# Antibody substitutions against a Vibrio parahaemolyticus helix-turn-helix transcriptional regulator

The surface covered by this antibody Fv consisted of largely hydrophobic helical segments of the regulator, a few charged side chains and the adjoining loops. All structures and binding effects described here were computed, not measured.

Target: MELSKPTKLLATGKVLELLGVSRSSLDKLGQDGKFPKPLRVVKNRNSWPDSEVRMMILVFSSDASDDVIKSKVKEIEEARKGLI

Starting design: VH: EVQLQQSGAEIVRSGASVKLSCAASGFDMDSHVMHWVKQRPEQGLEWIGWIFDEIEKPAYAPKFQGKATMTADTSSNTAYLQLSRLTSEDTAVYFCNGRQSPPSPDYKYYWGQGTTLTVSS VL: DVLMTQTPLSLPVSLGDQASISCRSSQSRLDSKGKNNAEWYLQKPGQSPKLLIYKTSDRFSGVPDRFSGSGSGTDFTLKISRVEAEDLGVYYCFQGRIFNFTFGGGTKLEIK

Predicted structure:
Amino acid sequence: MELSKPTKLLATGKVLELLGVSRSSLDKLGQDGKFPKPLRVVKNRNSWPDSEVRMMILVFSSDASDDVIKSKVKEIEEARKGLI
Amino acid sequence: EVQLQQSGAEIVRSGASVKLSCAASGFDMDSHVMHWVKQRPEQGLEWIGWIFDEIEKPAYAPKFQGKATMTADTSSNTAYLQLSRLTSEDTAVYFCNGRQSPPSPDYKYYWGQGTTLTVSS
Amino acid sequence: DVLMTQTPLSLPVSLGDQASISCRSSQSRLDSKGKNNAEWYLQKPGQSPKLLIYKTSDRFSGVPDRFSGSGSGTDFTLKISRVEAEDLGVYYCFQGRIFNFTFGGGTKLEIK
Repeated sequence: MELSKPTKLLATGKVLELLGVSRSSLDKLGQDGKFPKPLRVVKNRNSWPDSEVRMMILVFSSDASDDVIKSKVKEIEEARKGLI
Repeated sequence: EVQLQQSGAEIVRSGASVKLSCAASGFDMDSHVMHWVKQRPEQGLEWIGWIFDEIEKPAYAPKFQGKATMTADTSSNTAYLQLSRLTSEDTAVYFCNGRQSPPSPDYKYYWGQGTTLTVSS
Repeated sequence: DVLMTQTPLSLPVSLGDQASISCRSSQSRLDSKGKNNAEWYLQKPGQSPKLLIYKTSDRFSGVPDRFSGSGSGTDFTLKISRVEAEDLGVYYCFQGRIFNFTFGGGTKLEIK
């Protein structure tokens, strides 16, 4: 599974809708390293590239283990550093 | 109301191709993974593969490489299964199965009603 | 290729009996914690399969607690503590990770 090219940034509300989870559940996923940390392109506003959210939906829904989920999150976050 | 509606029964000649459809209503398919499953008469279930969207490459069971082609049209909320070079071995019921498995306790799981394909000589 | 071997192929029971169905994969797809995710389905004639168990041991919504799943490594078991008439049909295990999924061959649960 490979990240596609992002087309837009998604705000928290849209991410919650797409994942089908509560805000507290999303926060827990982030704390556990099971979801990428948000970007702060605009101060005080969390966002995520749409490609990353789609990748996480796929990873969650393809019976990936916790280890694979966490590894994918690290891979996604490392790819962001390569863009700088 | 959440539903997967599959296309109607098909009778198709040996050697031809067919394209089966699975349309989602009540949810957006780009938030789910769509599996395709084959069941020959009086036989068990066989996994064909899964598809997510137009971008992510589908996964296929080795037996169905070159036989099956899955596509998705997220704008029409419909997944497709094309079967090529049909033989009597392709006579079966074909199911679609959509799933969303967030890390929360609610596992979202939907089956289509199945499409019967009959391959005639 | 991963094979899923399901036993027995046919399981005749009396109502109220305990039933046990086994599923074994030919290859381990374990994570670093030694876990696989297995699912169990029941299919009745003319119907789509119904999910009973996911993540090896979690009951799907609305599934009675007489159904329990267990297993580790390559070996998985579905148990029915007291078989009722509505439990009759063909049971399938299903397992995979990401790119490689497989159904077991099926077990027909039927009255003696």

Binder residues carry a VH or VL prefix, and target residues have none. Numbering is sequential along each chain, not by an antibody scheme.

## VH I55E and VL I98L

These substitutions replaced isoleucines in CDR-H2 and CDR-L3, whose contacts were unknown because the starting design could not be placed reliably. Relative to that design, the mutant seemed to favor complex formation in the prediction, and it became the working design. VH E55 formed a salt bridge with R54, despite lying near the like-charged D50, and VL L98 rested against V59. Either charge pairing or hydrophobic fit could have helped.

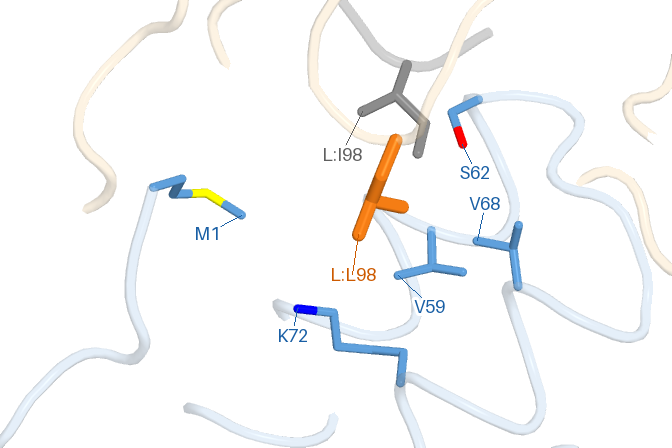
VL I98L near V59, S62 and V68, with the old side chain gray, the new one orange and target residues blue. These views use one predicted model apiece and draw its polar contacts as dashes; the text counts only contacts that most of the models share.

## VH S31K, VH Y107D and VL N36M

VH S31 lay against L18, while VH Y107 grazed S61 and VL N36 grazed S65. With these substitutions, predicted binding got worse. No reliable complex emerged, perhaps because a charged lysine suited the hydrophobic L18 poorly.

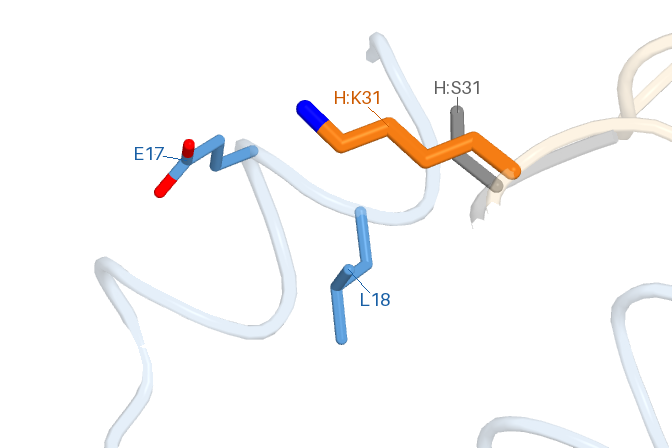
VH S31K beside E17 and L18.

## VH E55D and VL Y54N

VH E55 paired with R54 near D50, and the framework residue VL Y54 brushed D63. Computed binding strength seemed far lower than for the working design. The mutant's placement was uncertain. Aspartate's shorter reach or the missing aromatic ring could have mattered.

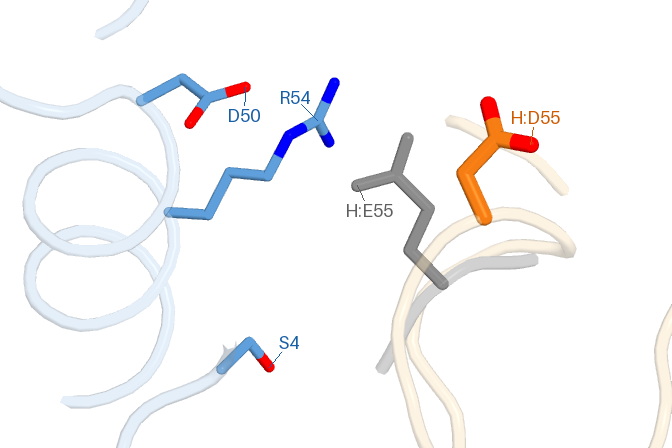
VH E55D with D50 and R54.

## VH W50F and VL L98T

VH W50 contacted L58, and VL L98 contacted V59. Given these substitutions, the binder was expected to bind worse. It found no dependable position, possibly because the smaller side chains covered less of this hydrophobic patch.

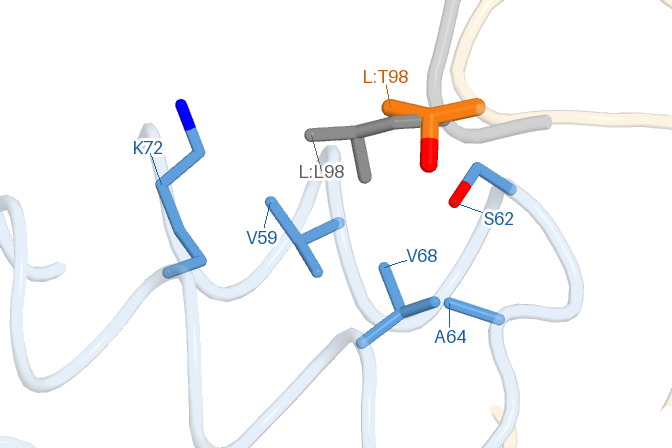
VL L98T near V59, S62 and V68.

## VL N37R and VL L98R

VL N37 in CDR-L1 lay against D63 and hydrogen-bonded to its backbone, while VL L98 met V59. With both changed to arginine, association was predicted to weaken. The model gave no clear binding mode. Although D63 offered an opposite charge, long, charged side chains may have fitted these sites poorly.

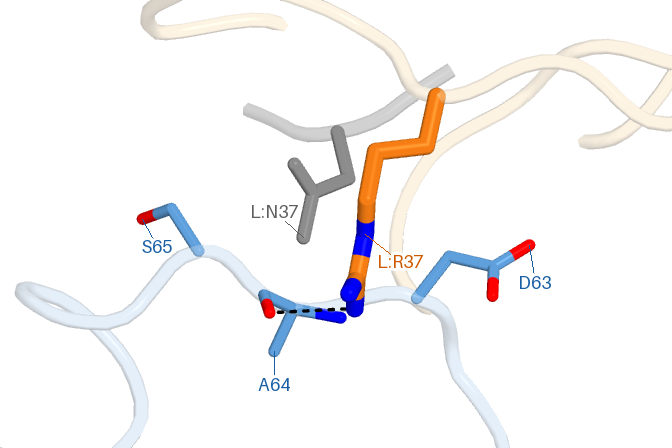
VL N37R beside D63, A64 and S65.

## VH D53A, VH S101N and VL F99N

VH D53 formed a salt bridge with R54, VH S101 touched F60, and VL F99 covered M55. Predicted affinity fell sharply relative to the working design. The complex was unresolved, plausibly because a charge pair and an aromatic contact were removed together.

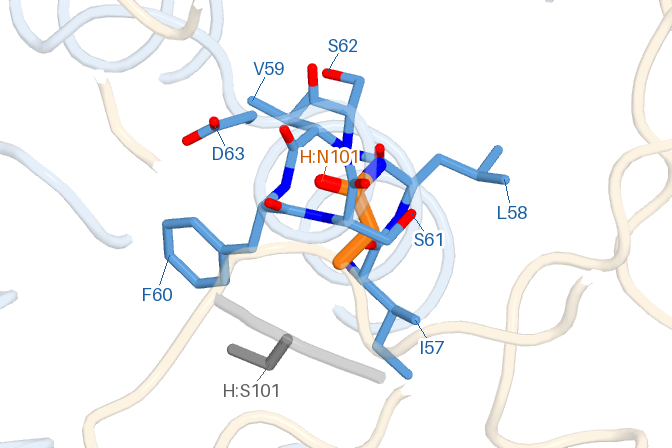
VH S101N overlaid on the earlier pose, near F60 and S61.

## VH Q100K and VL K55I

VH Q100 in CDR-H3 hydrogen-bonded to the L18 backbone, and the backbone of VL K55 in CDR-L2 bonded to D63. In the model, the substitutions seemed to disfavor complex formation. VH K100 kept its bond, but VL I55 made no lasting contact. The binder shifted, gaining backbone hydrogen bonds to R54 and S61 while losing the VH S31 contact and VH E55 salt bridge. The lost link to D63 may have contributed.

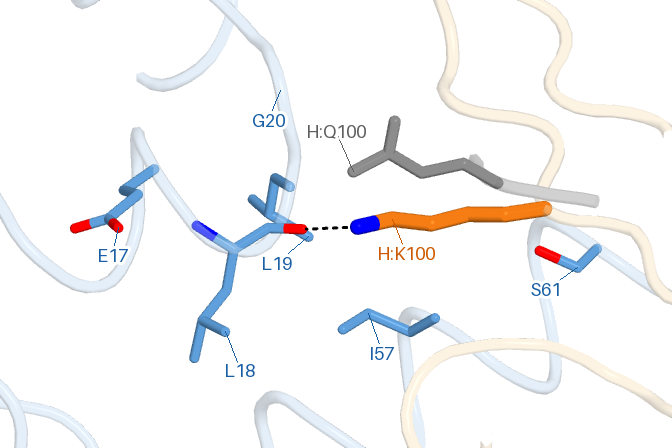
VH Q100K near L18, L19 and G20.

## VH S101N and VL N37L

VH S101 touched F60, and VL N37 bonded to the D63 backbone. For this pair, predicted binding stayed about where it was, and neither substitution was kept. VH N101 hydrogen-bonded to the F60 backbone, while VL L37 lay against D63 and S65 and bonded to D63 backbone to backbone. Such gains may have offset a lost salt bridge between VH E56 and R54.

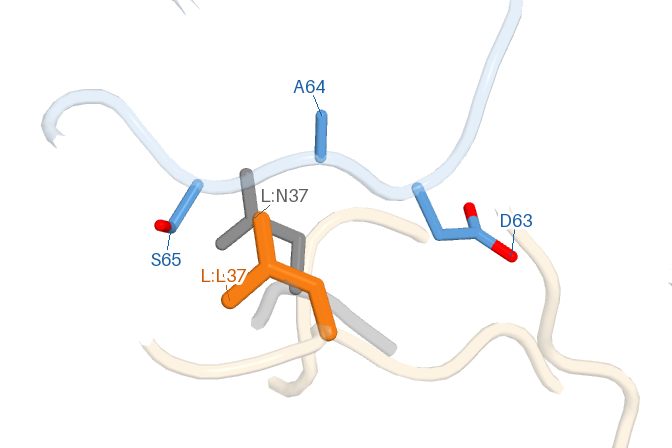
VL N37L beside D63, A64 and S65.

## VH V33A and VL F99Y

VH V33 sat against L58 and S61, and VL F99 against M55. Modelled binding strength came out far below that of the working design. No trustworthy placement remained. Alanine may have left a gap, or the tyrosine hydroxyl may have been awkward beside methionine.

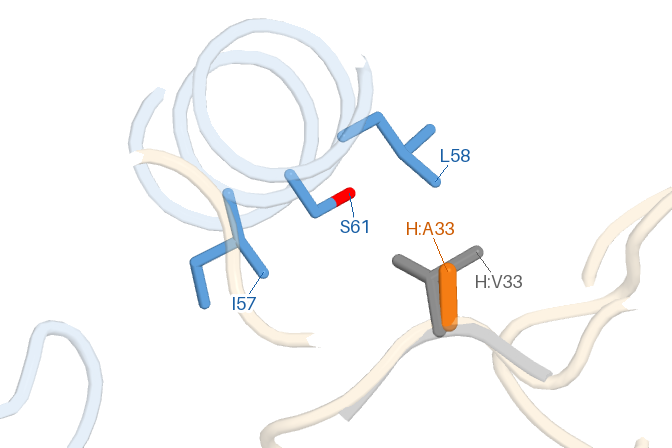
VH V33A overlaid on the earlier pose, with I57, L58 and S61.

## VH S31L, VH Q100R and VH S101N

VH S31 touched L18, VH Q100 bonded to its backbone, and VH S101 met F60. Given all three substitutions, the binder was expected to bind far better, and this became the working design.

VH L31 and VH R100 retained the L18 contacts, and the VH N101 backbone bonded to S61. VH P103 reached V21, and R54 exchanged its salt bridges with VH E55 and VH E56 for one with VH D30. VH E55 also left the vicinity of D50. Better hydrophobic cover of L18 and less repulsion were plausible causes, though no substitution was isolated.

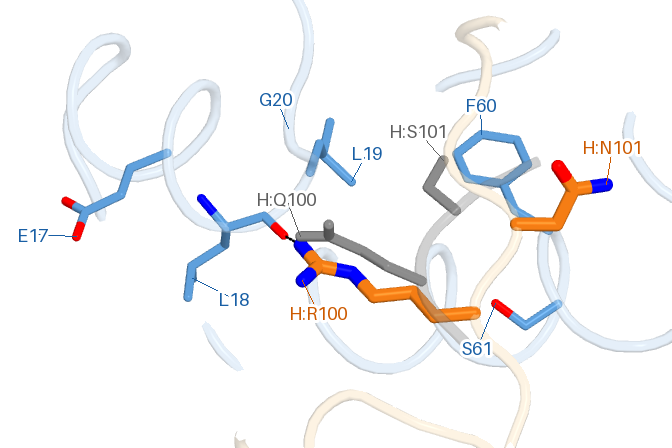
VH Q100R and VH S101N with L18, F60 and S61.

## VH F52W and VL N37D

VH F52 nestled against R54, I57 and L58, while VL N37 held the D63 backbone. With these substitutions applied, association was predicted to weaken greatly. The binder could not be positioned with confidence. Tryptophan may have crowded the helix, and aspartate may have repelled D63.

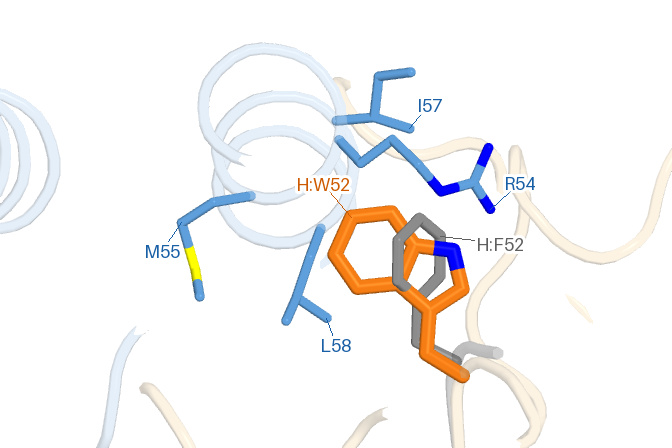
VH F52W overlaid on the earlier pose, with R54, I57 and L58.

## VH E56D, VL N37L and VL F101L

VH E56 contacted L58, VL N37 bonded to D63, and VL F101 covered S62 and D63. Computed affinity decreased steeply. VL L37 lay along D63, A64 and S65 without the hydrogen bond, and neither VH D56 nor VL L101 held a contact. Since VL N37L had appeared in a neutral mutant, suspicion fell more on the two shortened side chains.

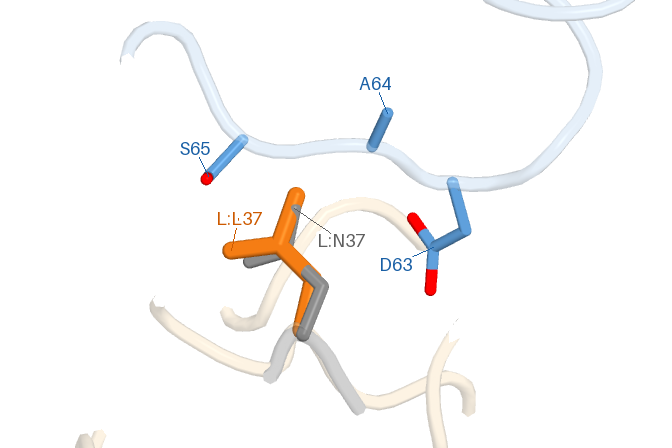
VL N37L with D63, A64 and S65.

## VH R99S and VL F101Q

VH R99 skimmed S61 and D63, and VL F101 rested on S62 and D63. Relative to the working design, the mutant was predicted to strongly disfavor complex formation. Its geometry was uncertain, but a second setback on replacing VL F101 suggested that the ring mattered.

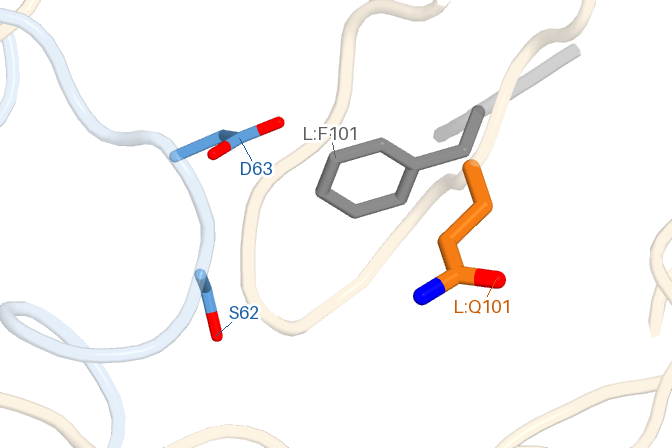
VL F101Q overlaid on the earlier pose, beside S62 and D63.

## VH R100I and VL G96Y

VH R100 bonded to the L18 backbone, and VL G96 lightly touched D63. Here, modelled binding got much worse. No convincing complex formed. Isoleucine's side chain cannot donate a hydrogen bond, and tyrosine may not have fitted the space occupied by glycine.

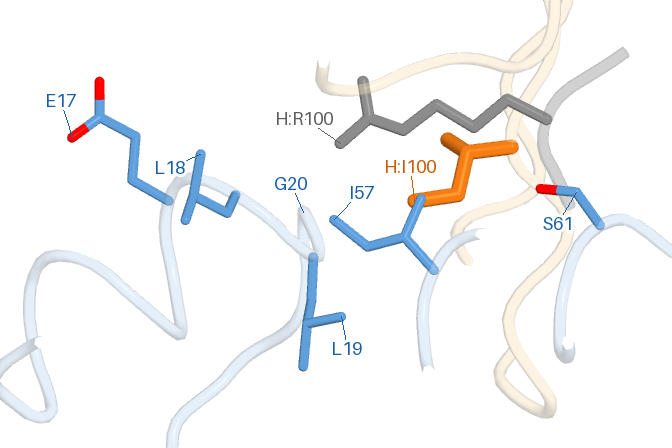
VH R100I near L18, I57 and S61.

## VH E56D, VH R100P and VL L98S

VH E56 met L58, and VH R100 bonded to L18. VL L98 contacted V59 and V68 and shared a backbone hydrogen bond with S62. Predicted binding strength was far lower than for the working design. The placement was unreliable. Proline could have distorted CDR-H3 while removing a hydrogen bond donor, and serine offered the valines little hydrophobic surface.

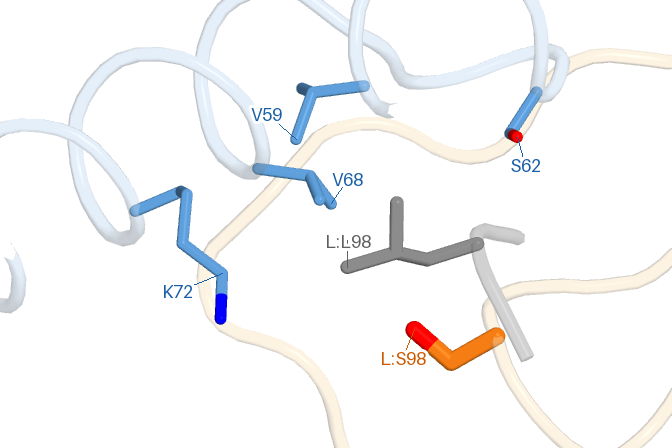
VL L98S with V59, S62 and V68.

## VH E54G and VH P102T

VH E54 had no persistent contact, and VH P102 only grazed L19. With these substitutions, the binder was expected to bind better, and both were carried forward. VH T102 lay against L19 and hydrogen-bonded to its backbone, while VH G54 brushed R54. VH E55 reached S51, and VH D30 lost its backbone bond to R54. Threonine's combination of hydroxyl and methyl groups probably suited L19, although glycine could also have relaxed CDR-H2.

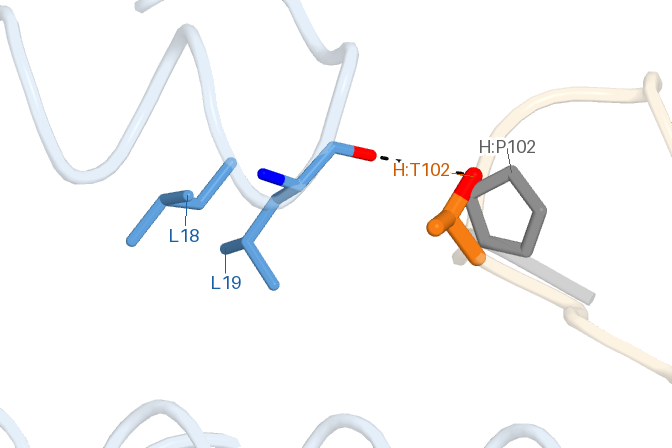
VH P102T beside L18 and L19.

## VH E56G and VH P58T

VH E56 touched M55 and L58, whereas VH P58 had no stable contact. With this pair applied, association was predicted to persist essentially unchanged, so the working design stood. Neither new residue held the target, but VH K57 reached M55, perhaps compensating. The VH E56 side chain thus appeared dispensable here.

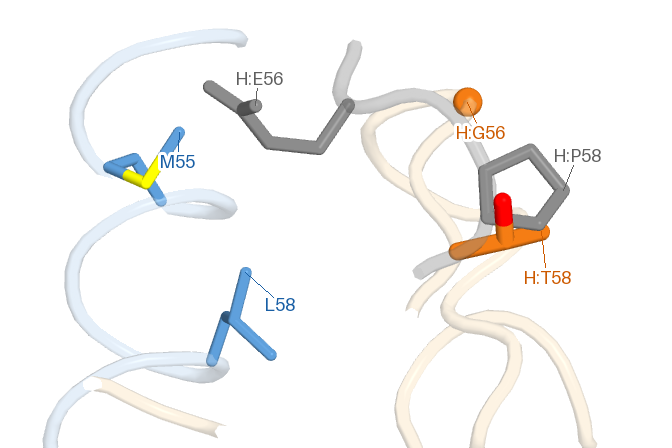
VH E56G and VH P58T with M55 and L58.

## The resulting design and the target's preferences

The best design carried VH S31L, VH E54G, VH I55E, VH Q100R, VH S101N, VH P102T and VL I98L. It had a confidently modelled interface and was predicted to bind far better than the starting design.

Final design: VH: EVQLQQSGAEIVRSGASVKLSCAASGFDMDLHVMHWVKQRPEQGLEWIGWIFDGEEKPAYAPKFQGKATMTADTSSNTAYLQLSRLTSEDTAVYFCNGRRNTPSPDYKYYWGQGTTLTVSS VL: DVLMTQTPLSLPVSLGDQASISCRSSQSRLDSKGKNNAEWYLQKPGQSPKLLIYKTSDRFSGVPDRFSGSGSGTDFTLKISRVEAEDLGVYYCFQGRLFNFTFGGGTKLEIK

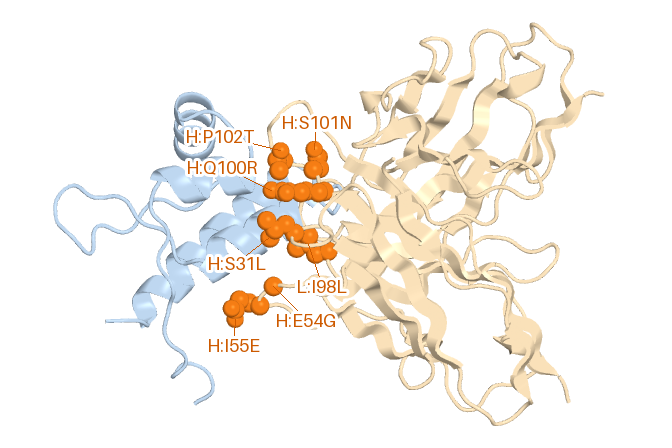
The final complex, with the target pale blue, the binder pale orange and side chains differing from the start as orange spheres.

The predictions favored hydrophobic cover of L18, I57 and L58 by VH L31, VH V33, VH W50 and VH F52, with an acidic partner for R54, ultimately VH D30. In CDR-H3 they favored side chains able to hydrogen-bond to the target backbone: VH R100 to L18, VH N101 to F60 and VH T102 to L19. Along the loop from S62 to S65, they favored the aromatic VL F101, a retained VL K55 and an uncharged residue such as VL N37. Leucine was preferred at VL 98, although its earlier contacts did not persist in the final model.

Because substitutions always came in groups, the individual cautions remained inferences. The predictions argued against charge at VL 37, polar replacements at VL 98 and VL 99, added bulk at VH 52 and VL 96, smaller side chains at VH 33, VH 50 and VL 101, and loss of the hydrogen bond donor at VH 100.